The target is phosphoribosylanthranilate isomerase from Cytophagales, an enzyme of tryptophan biosynthesis. The binder, a nanobody, sits on a site where largely hydrophobic strand residues meet neighboring helices and loops.

Target sequence: MVRGINNLSDARYCAGMGADSLTFRLDPAFADYLTPEAVQELSGWVAGVQLIGEFDTLPMEEINTLVQKCGLHAVLLHRRRPADELAQLTVPALKLTPWVQDMMPEDVDLRFREQAPHYLGFVLATPPSPLPNAAELLRLTEQARTYPVWLGAGFSPDNLRGFVEKVRPAGIVLQGGDEIKPGLRDFDEMEAVFEQLEEE

Starting nanobody: QWQLVESGGGLVQAGGSLRLSCTASGFLVSRATMGWYRQTAGNEREWVALISTPGITDYADSVKGRFTISRDNAKNTVYLQMNSLKPEDTAVYYCTAYGIGPRGRFYKYWGQGTPVTVSS

Folding the sequences together gives this model.
Amino acid sequence: MVRGINNLSDARYCAGMGADSLTFRLDPAFADYLTPEAVQELSGWVAGVQLIGEFDTLPMEEINTLVQKCGLHAVLLHRRRPADELAQLTVPALKLTPWVQDMMPEDVDLRFREQAPHYLGFVLATPPSPLPNAAELLRLTEQARTYPVWLGAGFSPDNLRGFVEKVRPAGIVLQGGDEIKPGLRDFDEMEAVFEQLEEE
Amino acid sequence: QWQLVESGGGLVQAGGSLRLSCTASGFLVSRATMGWYRQTAGNEREWVALISTPGITDYADSVKGRFTISRDNAKNTVYLQMNSLKPEDTAVYYCTAYGIGPRGRFYKYWGQGTPVTVSS
């Protein structure tokens, strides 16, 4: 999963490198908002990837309209929604779960348990902190075995194979958008990650 | 081919019980979020119950305490046990499944529905 795609060149590059899904910030509440027309145009030039809309405050009726218009396969919701609103969605919902300073196992498990029936899975936001210690890695492993979880932290190109084999997340998350400006450095890290995922 | 087949609907008197079954083919119910919805004539589908992949359940307020969703992974089947049935429970009941397929594709499927009639 590559989050926050905002241009065609990056969308095509990530699709060509073997990304399984791309996310687009389709809610006007986002500072880096991408218009439905731009996403529609992007969708015509990429193949073999799933399209995910990211939403914050937009009403569910409008989200369903954009799902149809843009050909979205799923949505990533930044805010918790009532169960009856989630039931109206025409595609699966993922929940963005913040990596907060109190990422203790019991706090994370409680958040997931309360929401688990209504969300297909959880995208854990990347923390600003370094790689997890042994206790944190064990906790991530237990959470990923209990819930479908996408992880944007706890790995590097050097340890990715071992991380994926041990933790077994539903997927990994790479950050796109303004950090993938025309500059080969951001793509070099992504390329290293994708090469490790294509192991024989 | 991915398929959901509901069964167990029928006519029952108020206060009675029914057990709906939903058998999946082409995927494992243990790897999907399974659910039940219902629809009365002229209305939108109403959510009834869900069971997540780890087995966590939730229910609509209108059926809490009366309905129970359960899963049998060996039979690849989900059940809705409906007790203390009321005339307002009369609807077509649909099984749903959503999750991630073998190729990482997101999906949401519906069964064909099974009619339930609760007579007063």

Numbering runs sequentially along each chain rather than by an antibody scheme. All structures and binding effects here come from computation, not experiment. Each design is compared with the reference, the best design so far, beginning with the starting nanobody.

## Y107R

Is predicted binding lower or higher after Y107R in CDR3?

Lower. The binder's Tyr107 only grazes target Pro92, yet with arginine the complex has no reliable pose. That faint contact does not explain the loss.

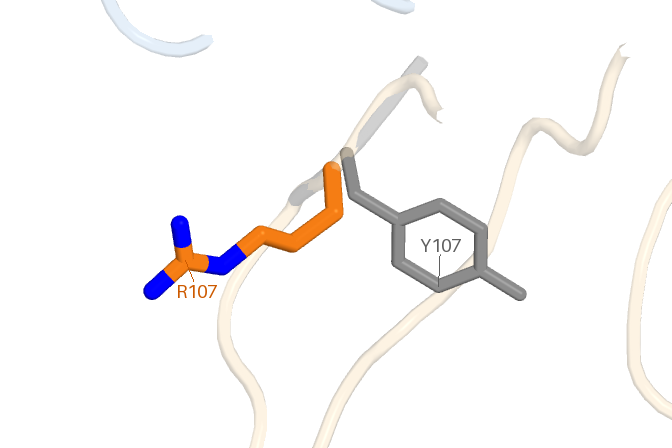
Close-up of Y107R, with the old side chain gray and the new one orange; target residues, blue in other close-ups, are too distant to appear. Dashes in these pictures mark polar contacts in a single prediction; the description keeps to bonds found in a majority of the models.

## P54S

In which direction does P54S in CDR2 push modelled binding?

Downward. The binder's Pro54 rests against target Tyr147, whereas the serine variant cannot be placed with confidence. A polar hydroxyl may be a poorer neighbor for that aromatic ring.

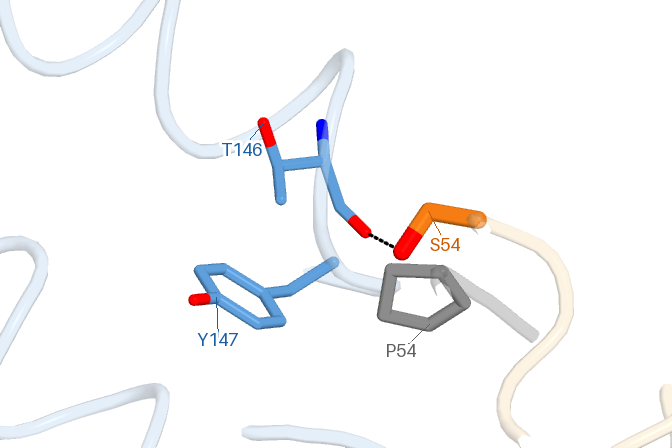
P54S beside target Thr146 and Tyr147.

## F106H

Is any binding penalty predicted from F106H in CDR3?

Yes, a large one. The binder's Phe106 nestles among target Gln50, Ile52, Ala74, Leu94, Leu120 and Trp150, and its backbone hydrogen-bonds to Gln50. Histidine yields no dependable pose; its smaller, polar ring probably suits this hydrophobic patch poorly.

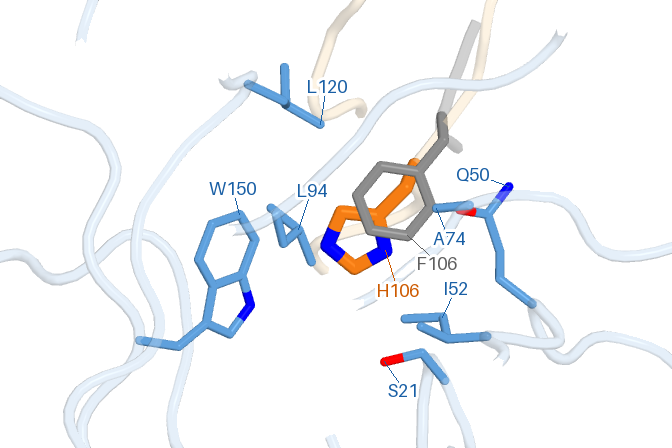
F106H among target Gln50, Ile52, Ala74, Leu94, Leu120 and Trp150.

## F106Q

Will F106Q let the binder engage the target more strongly?

No, far less strongly, by prediction. Glutamine replaces the ring that covers the hydrophobic patch with a flexible, polar amide, and the binder's placement becomes uncertain. As with histidine, lost nonpolar packing is the likely cause.

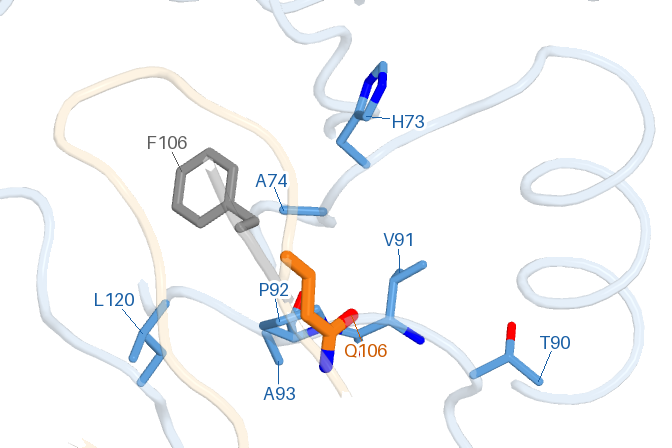
F106Q laid onto the reference's pose, near target His73, Ala74, Pro92 and Leu120.

## Y98K

Does Y98K in CDR3 make the binder stick better?

Yes, it improves predicted binding. The binder's Tyr98 lies against target Pro92 and Leu120 and hydrogen-bonds to the backbone of Pro117. Lysine merely brushes these residues and His118, and binder Gly104 loses its backbone hydrogen bond to target Gln50. The contacts do not explain the gain, though a flexible chain may fit more easily than a bulky ring. This design becomes the reference.

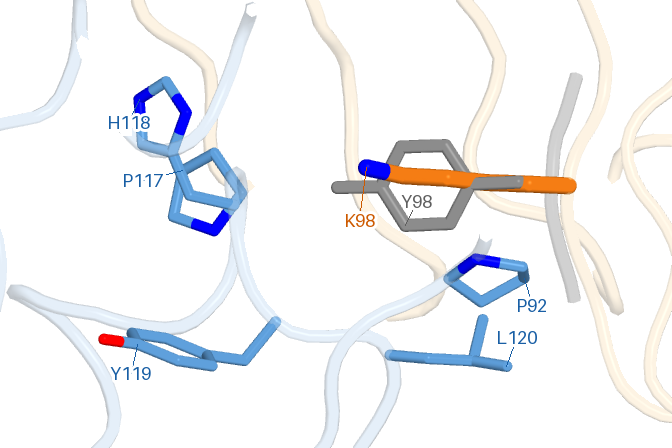
Y98K with target Pro92, Pro117, His118, Tyr119 and Leu120.

## F106L

Is computed binding lower or higher after F106L?

Lower. Leucine keeps the backbone hydrogen bond to target Gln50 and still meets Leu94, Leu120 and Trp150, but gives up packing against Gln50, Ile52, His73 and Ala74. Binder Trp47, Leu50 and Ser52 also lose contacts. Hydrophobicity alone seems insufficient without the breadth of the phenyl ring.

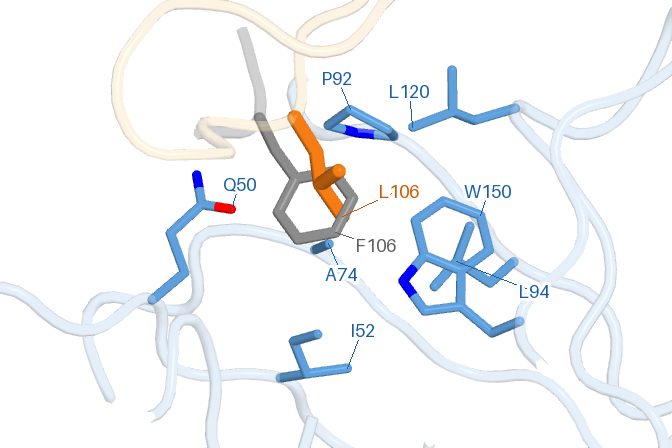
F106L among target Gln50, Ile52, Ala74, Leu94, Leu120 and Trp150.

## R103M

Which way does R103M in CDR3 move predicted binding?

Downward. The binder's Arg103 just reaches target Asp20, while methionine finds no lasting partner. Binder Gly104 regains its bond to target Gln50, but binder Ser52 and Ile56 lose their packing against target Ala116 and Tyr147, respectively. Arginine may supply a useful charge attraction even without close contact.

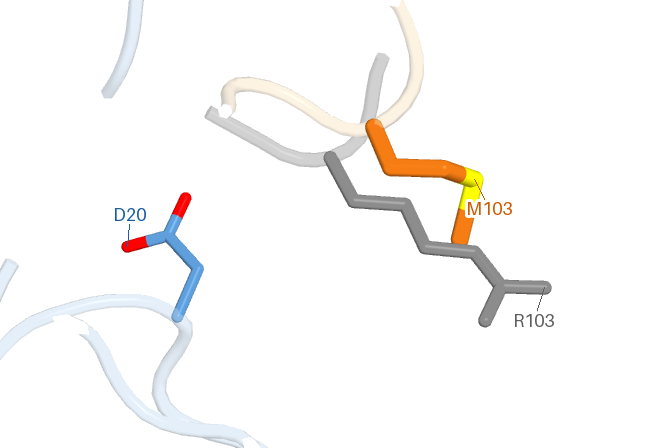
R103M near target Asp20.

## T33S

Does T33S in CDR1 carry any binding penalty?

None is predicted, and no bonus either. Both side chains only skim target Pro117, so threonine's extra methyl group appears to contribute little. The reference keeps Thr33.

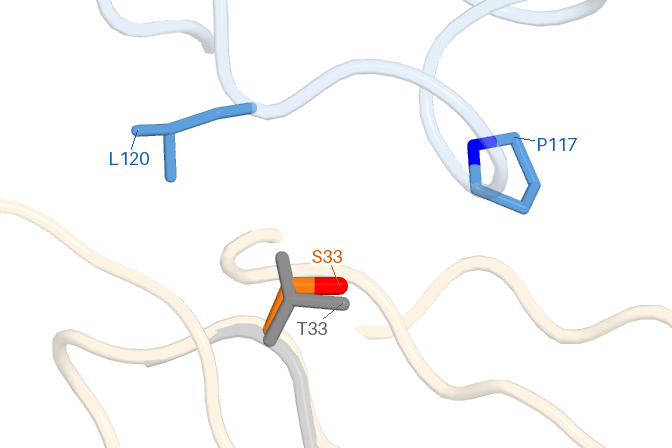
T33S near target Pro117 and Leu120.

## K98M

Will K98M give the binder a stronger hold on the target?

Yes, a stronger hold is predicted. Where lysine makes glancing contacts, methionine settles against target Pro92, Tyr119 and Leu120. It plausibly keeps the flexibility while removing a charge from nonpolar surroundings.

Elsewhere in CDR3, Gly104 recovers its bond to target Gln50, Phe106 gains target Pro92, and Lys108 gains target Thr90. Binder Ser52 and Pro54 lose their packing against target Ala116 and Tyr147. The reference now carries Met98.

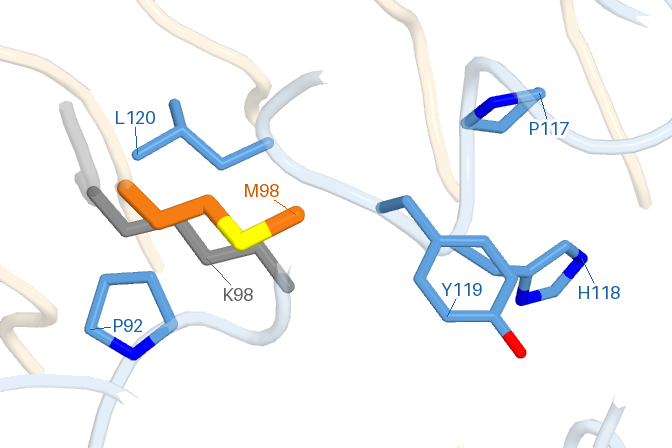
K98M with target Pro92, Pro117, His118, Tyr119 and Leu120.

## G99K

Does G99K in CDR3 help the binder stick?

No, it makes modelled binding far worse. Lysine, like glycine, scarcely reaches target Leu120. Binder Arg105 gains a hydrogen bond to the backbone of target Gly48, but the contacts that binder Gly104, Phe106 and Lys108 gain with K98M disappear. A side chain here may distort the loop.

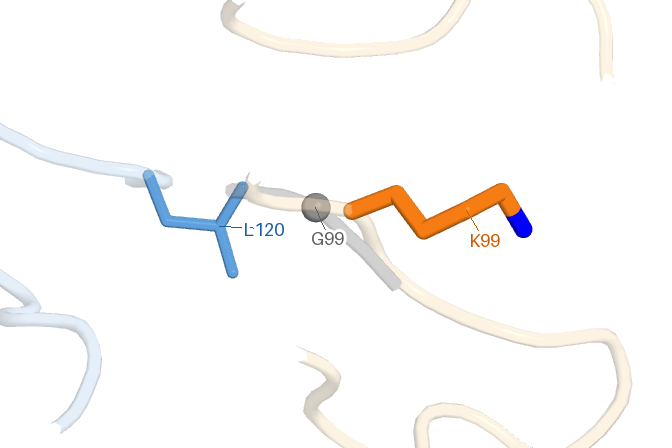
G99K beside target Leu120.

## K108Y

Is expected binding lower or higher after K108Y in CDR3?

Neither; it is essentially the same. Both side chains lie along target Thr90, Val91 and Pro92. Tyrosine loses lysine's hydrogen bond to the backbone of target Leu89, but binder Arg45 now bonds to the target backbone at Ala87 and Leu89, and binder Ser52 meets target Ala116. These changes may offset each other. The reference keeps Lys108.

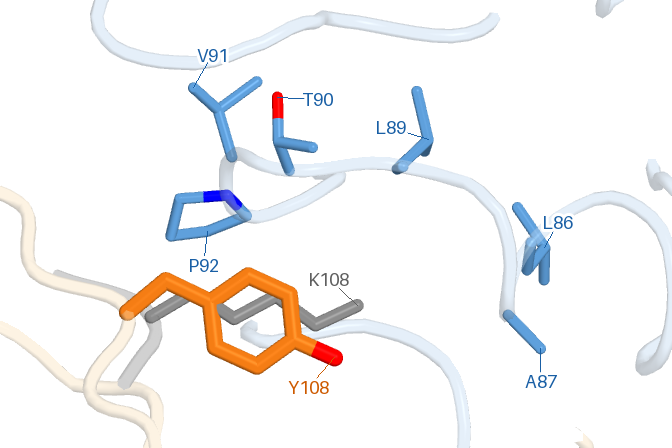
K108Y alongside target Ala87, Leu89, Thr90, Val91 and Pro92.

## L50M

In which direction does L50M in CDR2 push computed binding?

Downward. The binder's Leu50 presses against target Pro117 and His118, whereas methionine retains only Pro117. Binder Lys108 also loses its packing against target Thr90. Leucine's branched shape seems to fit this helical surface better.

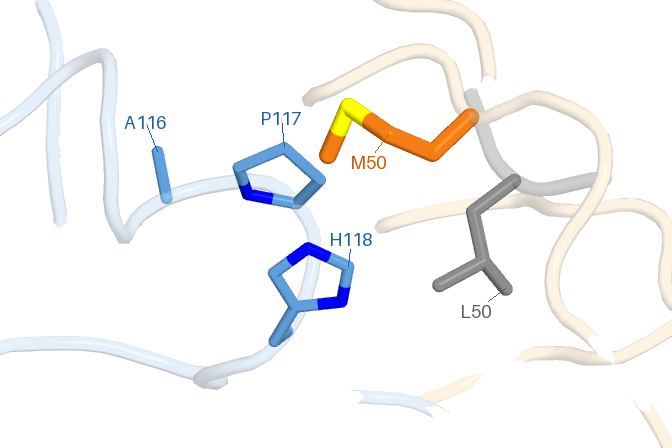
L50M against target Ala116, Pro117 and His118.

## S52H

Is there any predicted binding cost to S52H in CDR2?

None, and no gain either. Histidine turns serine's light touch on target Ala116 and Pro117 into closer packing, but the cost of burying a polar ring may cancel the benefit. The reference keeps Ser52.

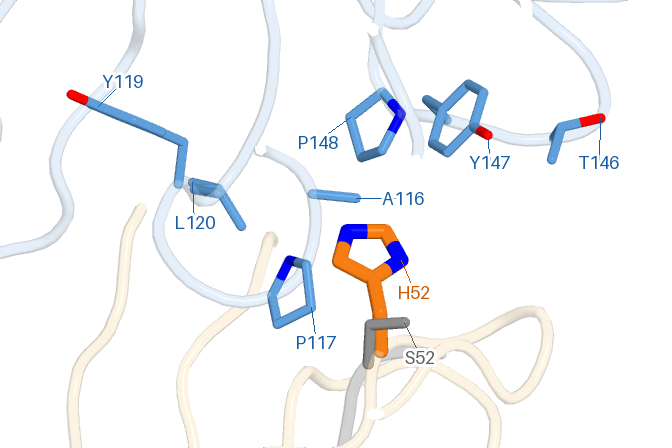
S52H near target Ala116, Pro117, Tyr119 and Tyr147.

## G99Y

Will G99Y let the binder engage more strongly?

No, it is predicted to engage less strongly. Despite its size, tyrosine only grazes target Leu120, as glycine does. Binder Ser52 and Pro54 regain target Ala116 and Tyr147, but binder Gly104 loses its bond to target Gln50. Lysine costs the same bond, suggesting that the loop relies on glycine's small size or backbone freedom.

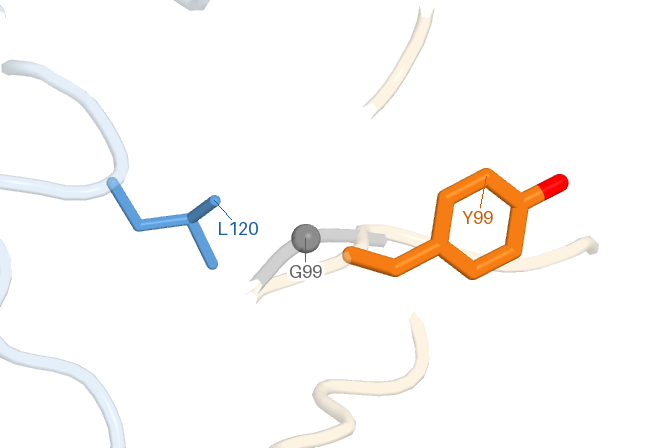
G99Y beside target Leu120.

## P54G

Does P54G make the binder stick better?

Yes, it improves computed binding. In this reference, binder Pro54 leans on target Thr146, which glycine hardly touches, so contacts do not account for the gain. Glycine may let CDR2 adopt a backbone shape unfavorable to both proline and serine, although P54S is tested in a different background. Gly54 joins Met98 in the reference.

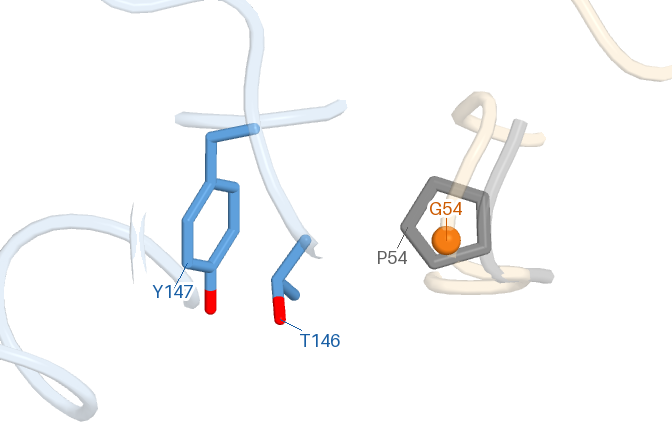
P54G beside target Thr146 and Tyr147.

## M98I

Is predicted binding lower or higher after M98I?

Lower. Isoleucine keeps methionine's contacts with target Pro92 and Leu120 but loses Tyr119. Binder Phe106 gains target His73, while binder Lys108 loses target Thr90. The shorter, branched side chain probably lacks methionine's reach.

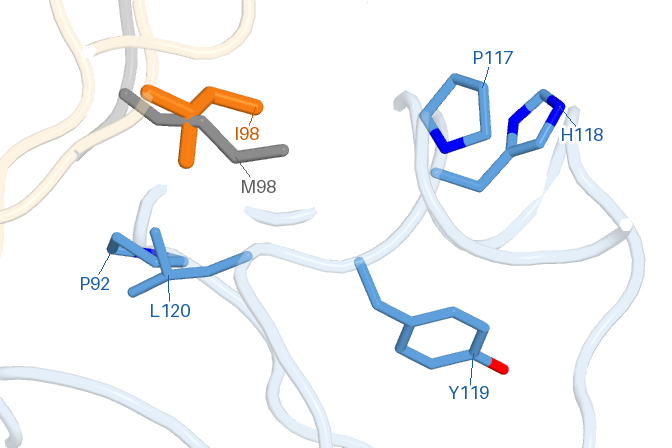
M98I with target Pro92, Pro117, His118, Tyr119 and Leu120.

## What the target wants

The best design carries P54G and Y98M relative to the start. It is predicted to bind far better, with moderate confidence in the modelled interface.

Its sequence: QWQLVESGGGLVQAGGSLRLSCTASGFLVSRATMGWYRQTAGNEREWVALISTGGITDYADSVKGRFTISRDNAKNTVYLQMNSLKPEDTAVYYCTAMGIGPRGRFYKYWGQGTPVTVSS

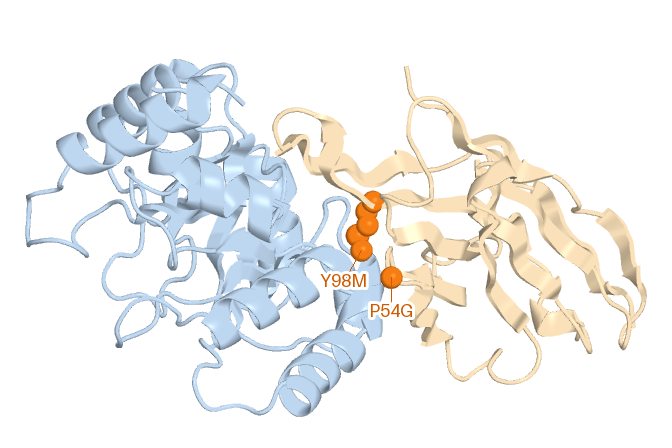
The final complex, with the target pale blue, the binder pale orange and the substitutions P54G and Y98M marked by orange spheres.

The predictions favor a CDR3 that covers the target's hydrophobic surface. That means a broad, nonpolar ring at binder position 106 and a long, flexible, uncharged chain at 98, reaching target Pro92, Tyr119 and Leu120. Binder Ile100 adds packing against target Leu120 and Trp150, while the backbones of binder Gly104 and Phe106 hydrogen-bond to target Gln50.

In CDR2, they favor glycine at 54 and branched Leu50, which joins Asp58 against target Pro117 and His118. Framework Tyr37 and Trp47 cover target Ala87, although they, like binder Asp58 and Ile100, are never varied.

They also favor keeping the binder's Gly99, Arg103 and Tyr107 despite their sparse contacts, while T33S, S52H and K108Y make little difference. The substitutions most worth avoiding, by prediction, are polar residues at 106 and bulky side chains at 99, especially lysine.